A tryptophan sits among proline, phenylalanine and methionine side chains on the target, a YcfA family protein from Halobacteria, forming a nonpolar patch bordered by charged residues. The binder is a nanobody, numbered sequentially along its chain. Every complex here is modeled, and every binding outcome is predicted rather than measured.

Target sequence: MGRRRYSGEDVRKVLVNHGPFYVDRIRGDHYILRWEPPADHDSSSRTVPVPDHDDLSTGTLRAIGEQAGMKDFQAFLDWLDRNS

Starting binder, the initial running best: QVQLVESGGGSVQAGGSLRLSCVASGDILAFSMMGWFRQAPGKEREGVAALLIVFDDTYYADSVKGRFTVSLDNAKNTVYLQMNSLKPEDTALYYCAAGPTIRHGLLDPREYDYWGQGTQVTVSA

Predicted starting complex, target first:
Amino acid sequence: MGRRRYSGEDVRKVLVNHGPFYVDRIRGDHYILRWEPPADHDSSSRTVPVPDHDDLSTGTLRAIGEQAGMKDFQAFLDWLDRNS
Amino acid sequence: QVQLVESGGGSVQAGGSLRLSCVASGDILAFSMMGWFRQAPGKEREGVAALLIVFDDTYYADSVKGRFTVSLDNAKNTVYLQMNSLKPEDTALYYCAAGPTIRHGLLDPREYDYWGQGTQVTVSA
């Protein structure tokens, strides 16, 4: 199957608009996304650097998914597709 | 167009267990969060448990923590609520709910857009 293209902007927007992340800062060519659970929540904070590139590699997408806490990489990609 | 259908309710004695199911008729990946809520007669609807669809995160009300477990089966478009060590105060109409966007109020019914019609759970002393 041919690889679908995912830009850093697309990934960032889905993580922020449909996920629990916000843009904490911009560092070089990366948006630094964070999720800080409510004080009564037992989950750890997550920090996810997202490159501001037009065509993210599969390895970069896997790293983003892992850092974001995704259960499954293919489910992550499908979620991106459904919400882009 | 999306429908949520709960099942698995029933009557059980205190200390017993029940497993609720919530089947989504649409594409479950169109949602980002799903939750279980309950309402007893004369009380407000309250959040019980919630999960994030593609993330590995679950949330529980303090009153059910350690006794209830929420889980997801993507292949079956189904969210489950395993209820163990049931108490009479767990008696309620249980609802499944879903939202397209993750909000920090995951146990707040106002944050959910789609609702099932409910399944009754009755726990006898």

Phe31 to Tyr and Phe55 to Tyr on the binder: predicted binding is far down against the running best. Phe31, in CDR1, only grazes target Trp79, whereas Phe55, in CDR2, nestles among target Pro20, Phe21, Ala68, Met70 and Trp79. The candidate has no reliable pose. A hydroxyl may be unwelcome in that nonpolar pocket, but the two substitutions cannot be separated.

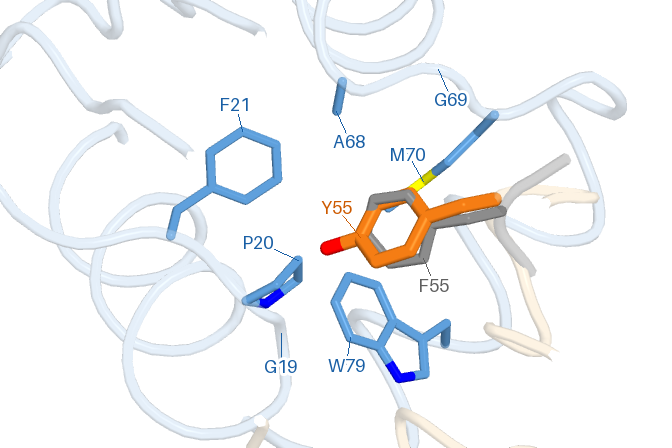
Binder Phe55 to Tyr, old side chain gray and new orange, with target residues including Pro20, Phe21, Met70 and Trp79 in blue. Here and below, any dashes link polar atoms that lie close in one sampled model; the text follows the consensus of the predictions, so the two can differ.

Predicted affinity following Phe55 to Leu turns out lower. Leucine keeps target Pro20 and Met70 but loses Phe21, Ala68, Trp79 and a backbone hydrogen bond to Lys71. The pocket seems to need the reach of a ring as well as hydrophobicity.

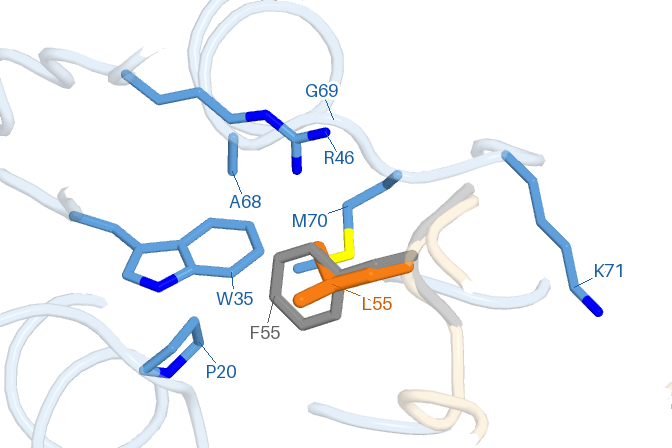
Binder Phe55 to Leu, with target Pro20, Ala68, Met70 and Lys71.

If Ser32 to Tyr and Ile102 to Gln go ahead, the running best is expected to remain much the better binder. Ser32, in CDR1, hydrogen-bonds to target Trp79 and the His18 backbone, while Ile102, in CDR3, rests against target Gly19 and Pro20. The candidate cannot be placed with confidence, so crowding by tyrosine is only a possible cause.

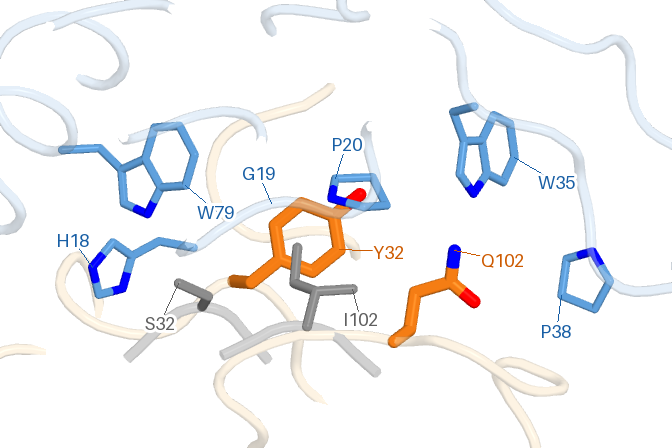
Binder Ser32 to Tyr and Ile102 to Gln, with target His18, Gly19, Pro20 and Trp79.

Carrying Phe31 to Ile, the binder is predicted to bind worse than the running best. The light touch on target Trp79 disappears, binder Asp27 loses its salt bridge to target Arg82, and binder Leu29 leaves target Asp78. The ring may brace CDR1 so that its neighbors can reach this helix.

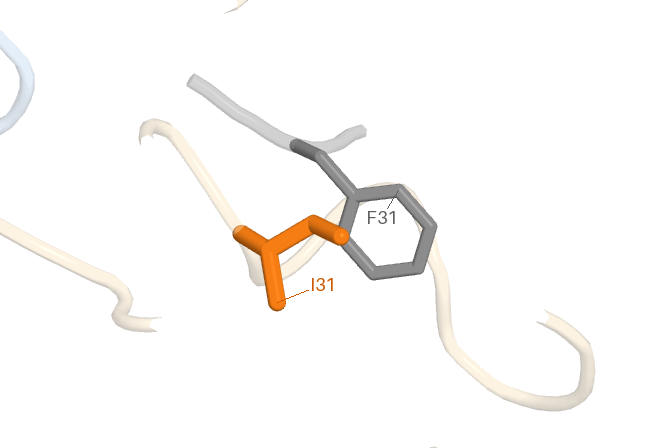
Binder Phe31 to Ile, with no target residue near enough to draw.

Leu52 to Ile and Ile102 to Gln on the binder: computed binding is down. Position 52, in CDR2, still meets target Trp35, but Gln102 merely brushes target Pro20, giving up Gly19 and a backbone hydrogen bond with His18. Binder Val54 and Phe55 lose their backbone bonds to target Lys71, and a new salt bridge from binder Asp56 to that lysine apparently does not compensate.

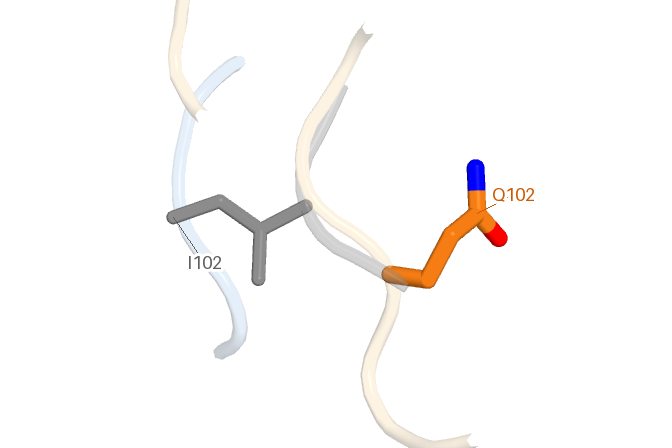
Binder Ile102 to Gln, the old binder laid onto the new pose, with no target residue near enough to draw.

Modeled affinity following Val54 to Pro and Phe55 to Asn turns out far lower. Val54 lies against target Met70 and Trp79 and pairs backbone to backbone with Lys71. No trustworthy pose emerges. Proline removes a backbone NH and asparagine offers a polar amide to a nonpolar pocket, so either could be responsible.

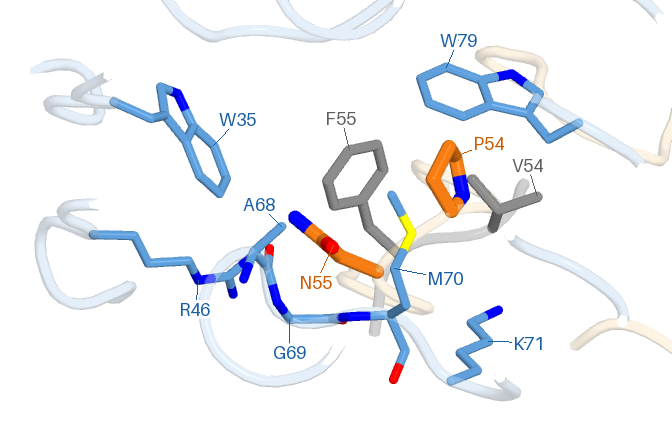
Binder Val54 to Pro and Phe55 to Asn, laid onto the earlier pose, with target Met70, Lys71 and Trp79.

If Leu29 to Asp goes ahead, the running best is predicted to stay the better binder. Leu29, in CDR1, leans on target Asp78. The candidate's pose is uncertain, but repulsion between neighboring carboxylates is a plausible explanation.

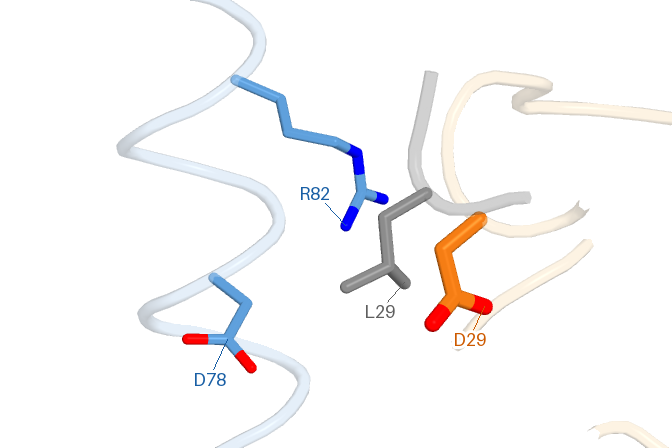
Binder Leu29 to Asp, with target Asp78 and Arg82.

Carrying Ser32 to Asn and Pro100 to Arg, the binder is expected to bind worse than the running best. Both original residues hydrogen-bond to target His18, Pro100 through its backbone in CDR3. Without a dependable pose for the candidate, the contacts cannot say which substitution hurts.

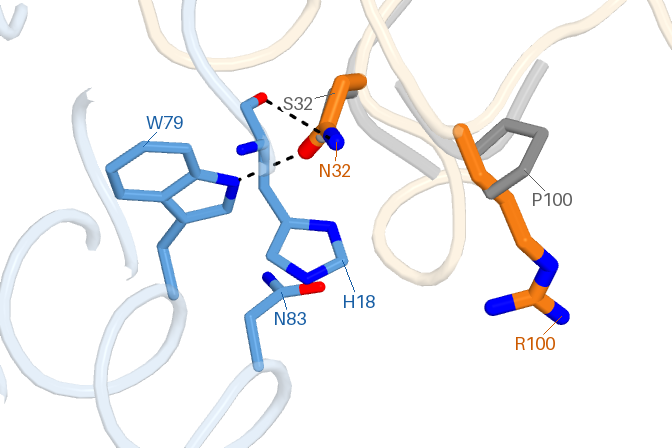
Binder Ser32 to Asn and Pro100 to Arg, with target His18, Trp79 and Asn83.

Val54 to Tyr and His104 to Asn on the binder: predicted binding is far up. Tyr54 keeps the backbone bond with target Lys71 and the contact with Trp79, trades Met70 for Ala75, and hydrogen-bonds to Arg82. In CDR3, Asn104 hydrogen-bonds to target Trp35, where histidine had no lasting partner. Either may drive the gain, which comes despite some lost CDR1 contacts. Both carry forward in the new running best.

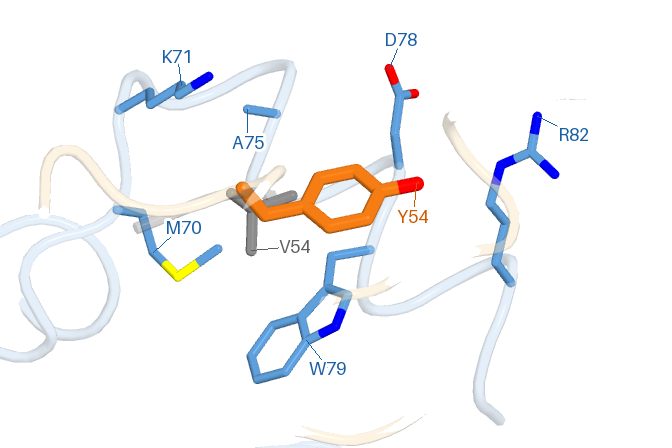
Binder Val54 to Tyr, with target Lys71, Ala75, Trp79 and Arg82.

Computed affinity following Tyr54 to Val and Pro100 to Arg turns out higher. The restored valine gives up target Ala75 and Arg82 but holds Lys71 and Trp79. Arg100 bonds to target His18 through its backbone and also to Asn83, whereas proline had no stable contact in the running best. Binder Asp27 and Leu29 settle back against target Arg82 and Asp78. This candidate, with Val54, Arg100 and Asn104, becomes the running best, suggesting that Asn32 was the liability when paired with Arg100 earlier.

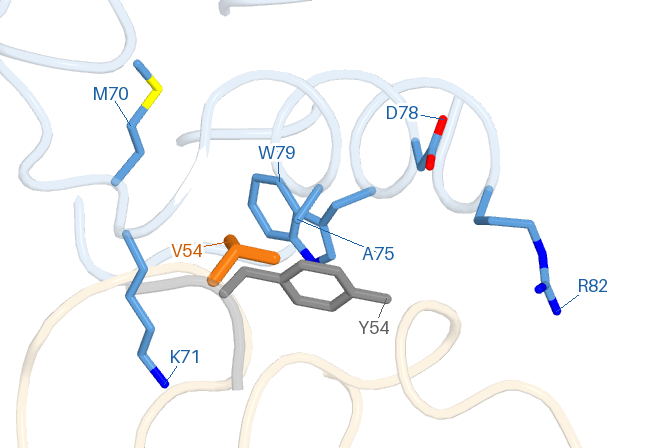
Binder Tyr54 to Val, with target Lys71, Ala75, Trp79 and Arg82.

If Ser32 to Ile and Tyr59 to Ile go ahead, the running best is predicted to be by far the better binder. Ile32 touches target Gly19 and Pro20 but lacks the hydroxyl to bond with the His18 backbone. Position 59, in CDR2, moves from target His41 to Asp40. Backbone bonds from binder Phe31 to target Trp79 and binder Leu52 to target Lys71 also vanish, hinting at a poorer fit across both loops.

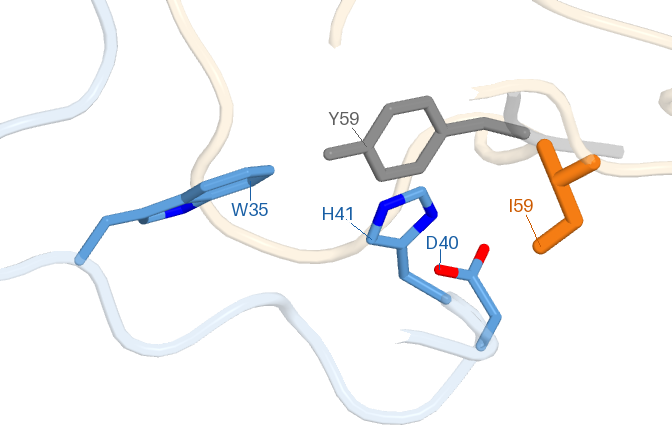
Binder Tyr59 to Ile, with target Trp35, Asp40 and His41.

Carrying Phe55 to Tyr and Ile102 to Val, the binder is modeled as binding far worse. Tyr55 occupies much the same pocket and Val102 still meets target Gly19 and Pro20, yet binder Phe31 loses its backbone bond to target Trp79, as do binder Leu52 and Ile53 to target Lys71. Both candidates with Tyr55 fare badly, which casts suspicion on the hydroxyl without isolating it.

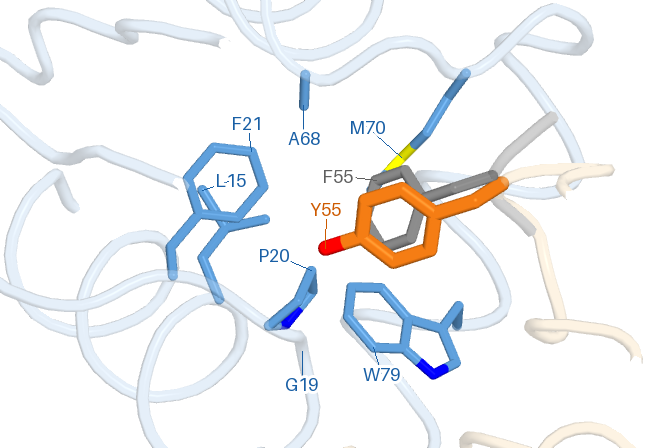
Binder Phe55 to Tyr, with target Leu15, Pro20, Phe21, Met70 and Trp79.

Ile102 to Gln alone on the binder: expected binding is down. Glutamine retains target Pro20 but loses Gly19, and binder Leu29 slips off target Asp78. This glycine-proline surface offers no side-chain partner for an amide, which probably favors isoleucine.

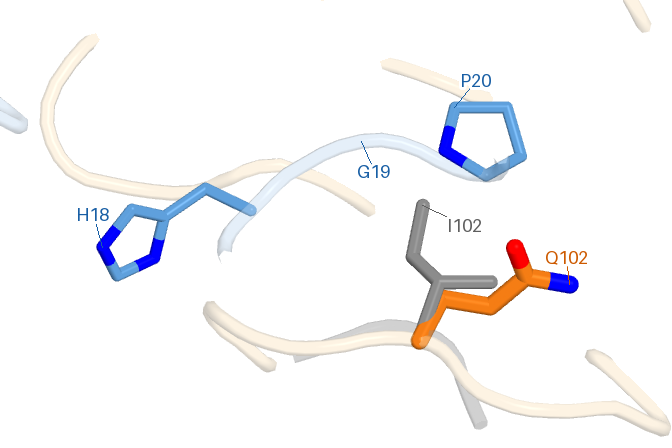
Binder Ile102 to Gln, with target His18, Gly19 and Pro20.

Predicted affinity following Asp27 to Pro and Asp56 to Asn turns out about unchanged. Pro27 stays against target Arg82 without the salt bridge. Asn56 preserves the backbone pairing with target Gly69, adds a bond to the Met70 backbone and touches Lys71. Gains may offset losses, or neither charge may matter much. Neither substitution is kept.

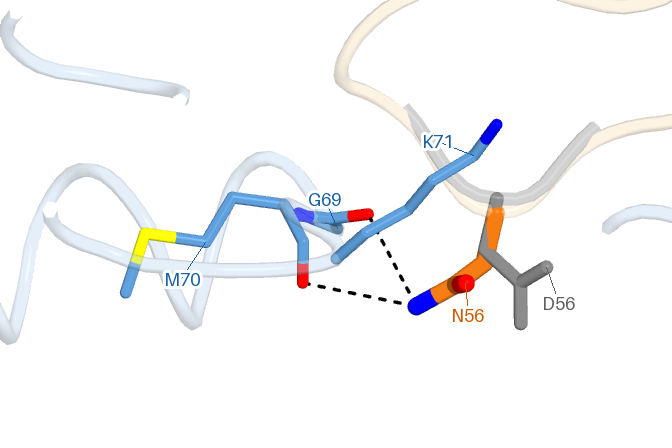
Binder Asp56 to Asn, with target Gly69, Met70 and Lys71.

If Ser32 to Phe and Asp57 to Trp go ahead, the running best is computed to remain far the stronger binder. Phe32 exchanges the bond to the target His18 backbone for contact with Gly19 and Pro20. Trp57, in CDR2, spreads over target Trp35, His41, Ser43 and Arg46, forfeiting aspartate's hydrogen bond to Ser43 and salt bridge with Arg46. The pose shifts, possibly because the larger rings do not fit the original one.

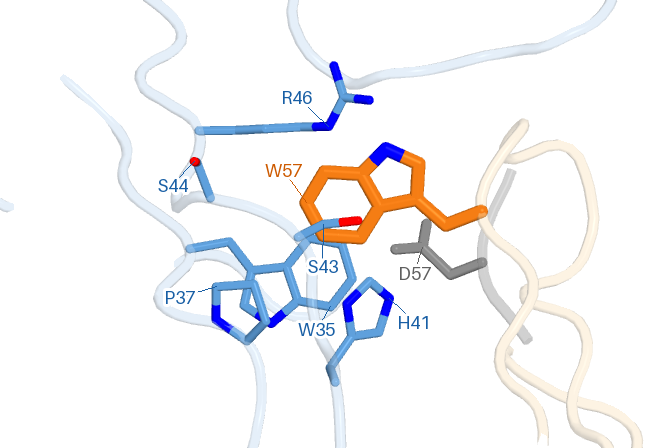
Binder Asp57 to Trp, with target Trp35, His41, Ser43 and Arg46.

Carrying Tyr59 to Leu, the binder is predicted to bind better than the running best. Leucine contacts both target Asp40 and His41, where tyrosine met only His41, so it may fit this loop more snugly. Binder Ser32 gains a bond to target Trp79, and target Arg46 swaps its salt bridge with binder Asp57 for a bond to the backbone of binder Asp56. The substitution is kept.

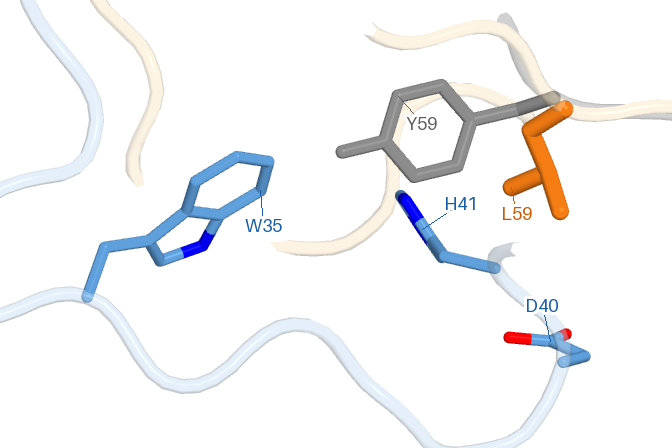
Binder Tyr59 to Leu, with target Trp35, Asp40 and His41.

The best design overall combines Tyr59 to Leu, Pro100 to Arg and His104 to Asn. It has a confidently modeled interface and is predicted to bind far better than the start.

Final binder: QVQLVESGGGSVQAGGSLRLSCVASGDILAFSMMGWFRQAPGKEREGVAALLIVFDDTLYADSVKGRFTVSLDNAKNTVYLQMNSLKPEDTALYYCAAGRTIRNGLLDPREYDYWGQGTQVTVSA

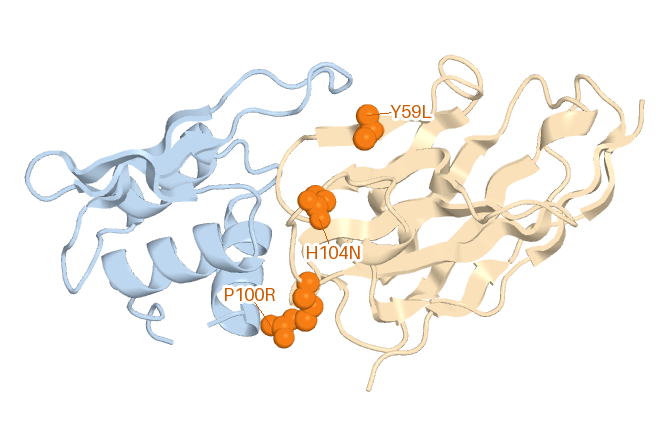
The whole final complex, target pale blue and binder pale orange, with side chains that differ from the start as orange spheres.

The predictions favor a binder centered on Phe55, its plain aromatic ring filling the target pocket around Pro20, Phe21, Met70 and Trp79, while the CDR2 backbone bonds to target Gly69 and Lys71. In CDR1 they favor nonpolar Leu29, aromatic Phe31 and small, hydrogen-bonding Ser32. Elsewhere on the binder they favor Ile102 over the target's glycine-proline surface, and Leu59 and polar Asp57 beside target His41. Binder Arg100 and Asn104 accompany predicted gains, but neither is tested alone, and Asn104 shows no steady contact in the final model. Position 54 accommodates valine or tyrosine.

On the binder, the predictions argue against leucine at 55, isoleucine at 31, aspartate at 29 and glutamine at 102. They also disfavor polar groups at 55, proline at 54 and added bulk at 32 or 57, although that evidence comes only from paired substitutions.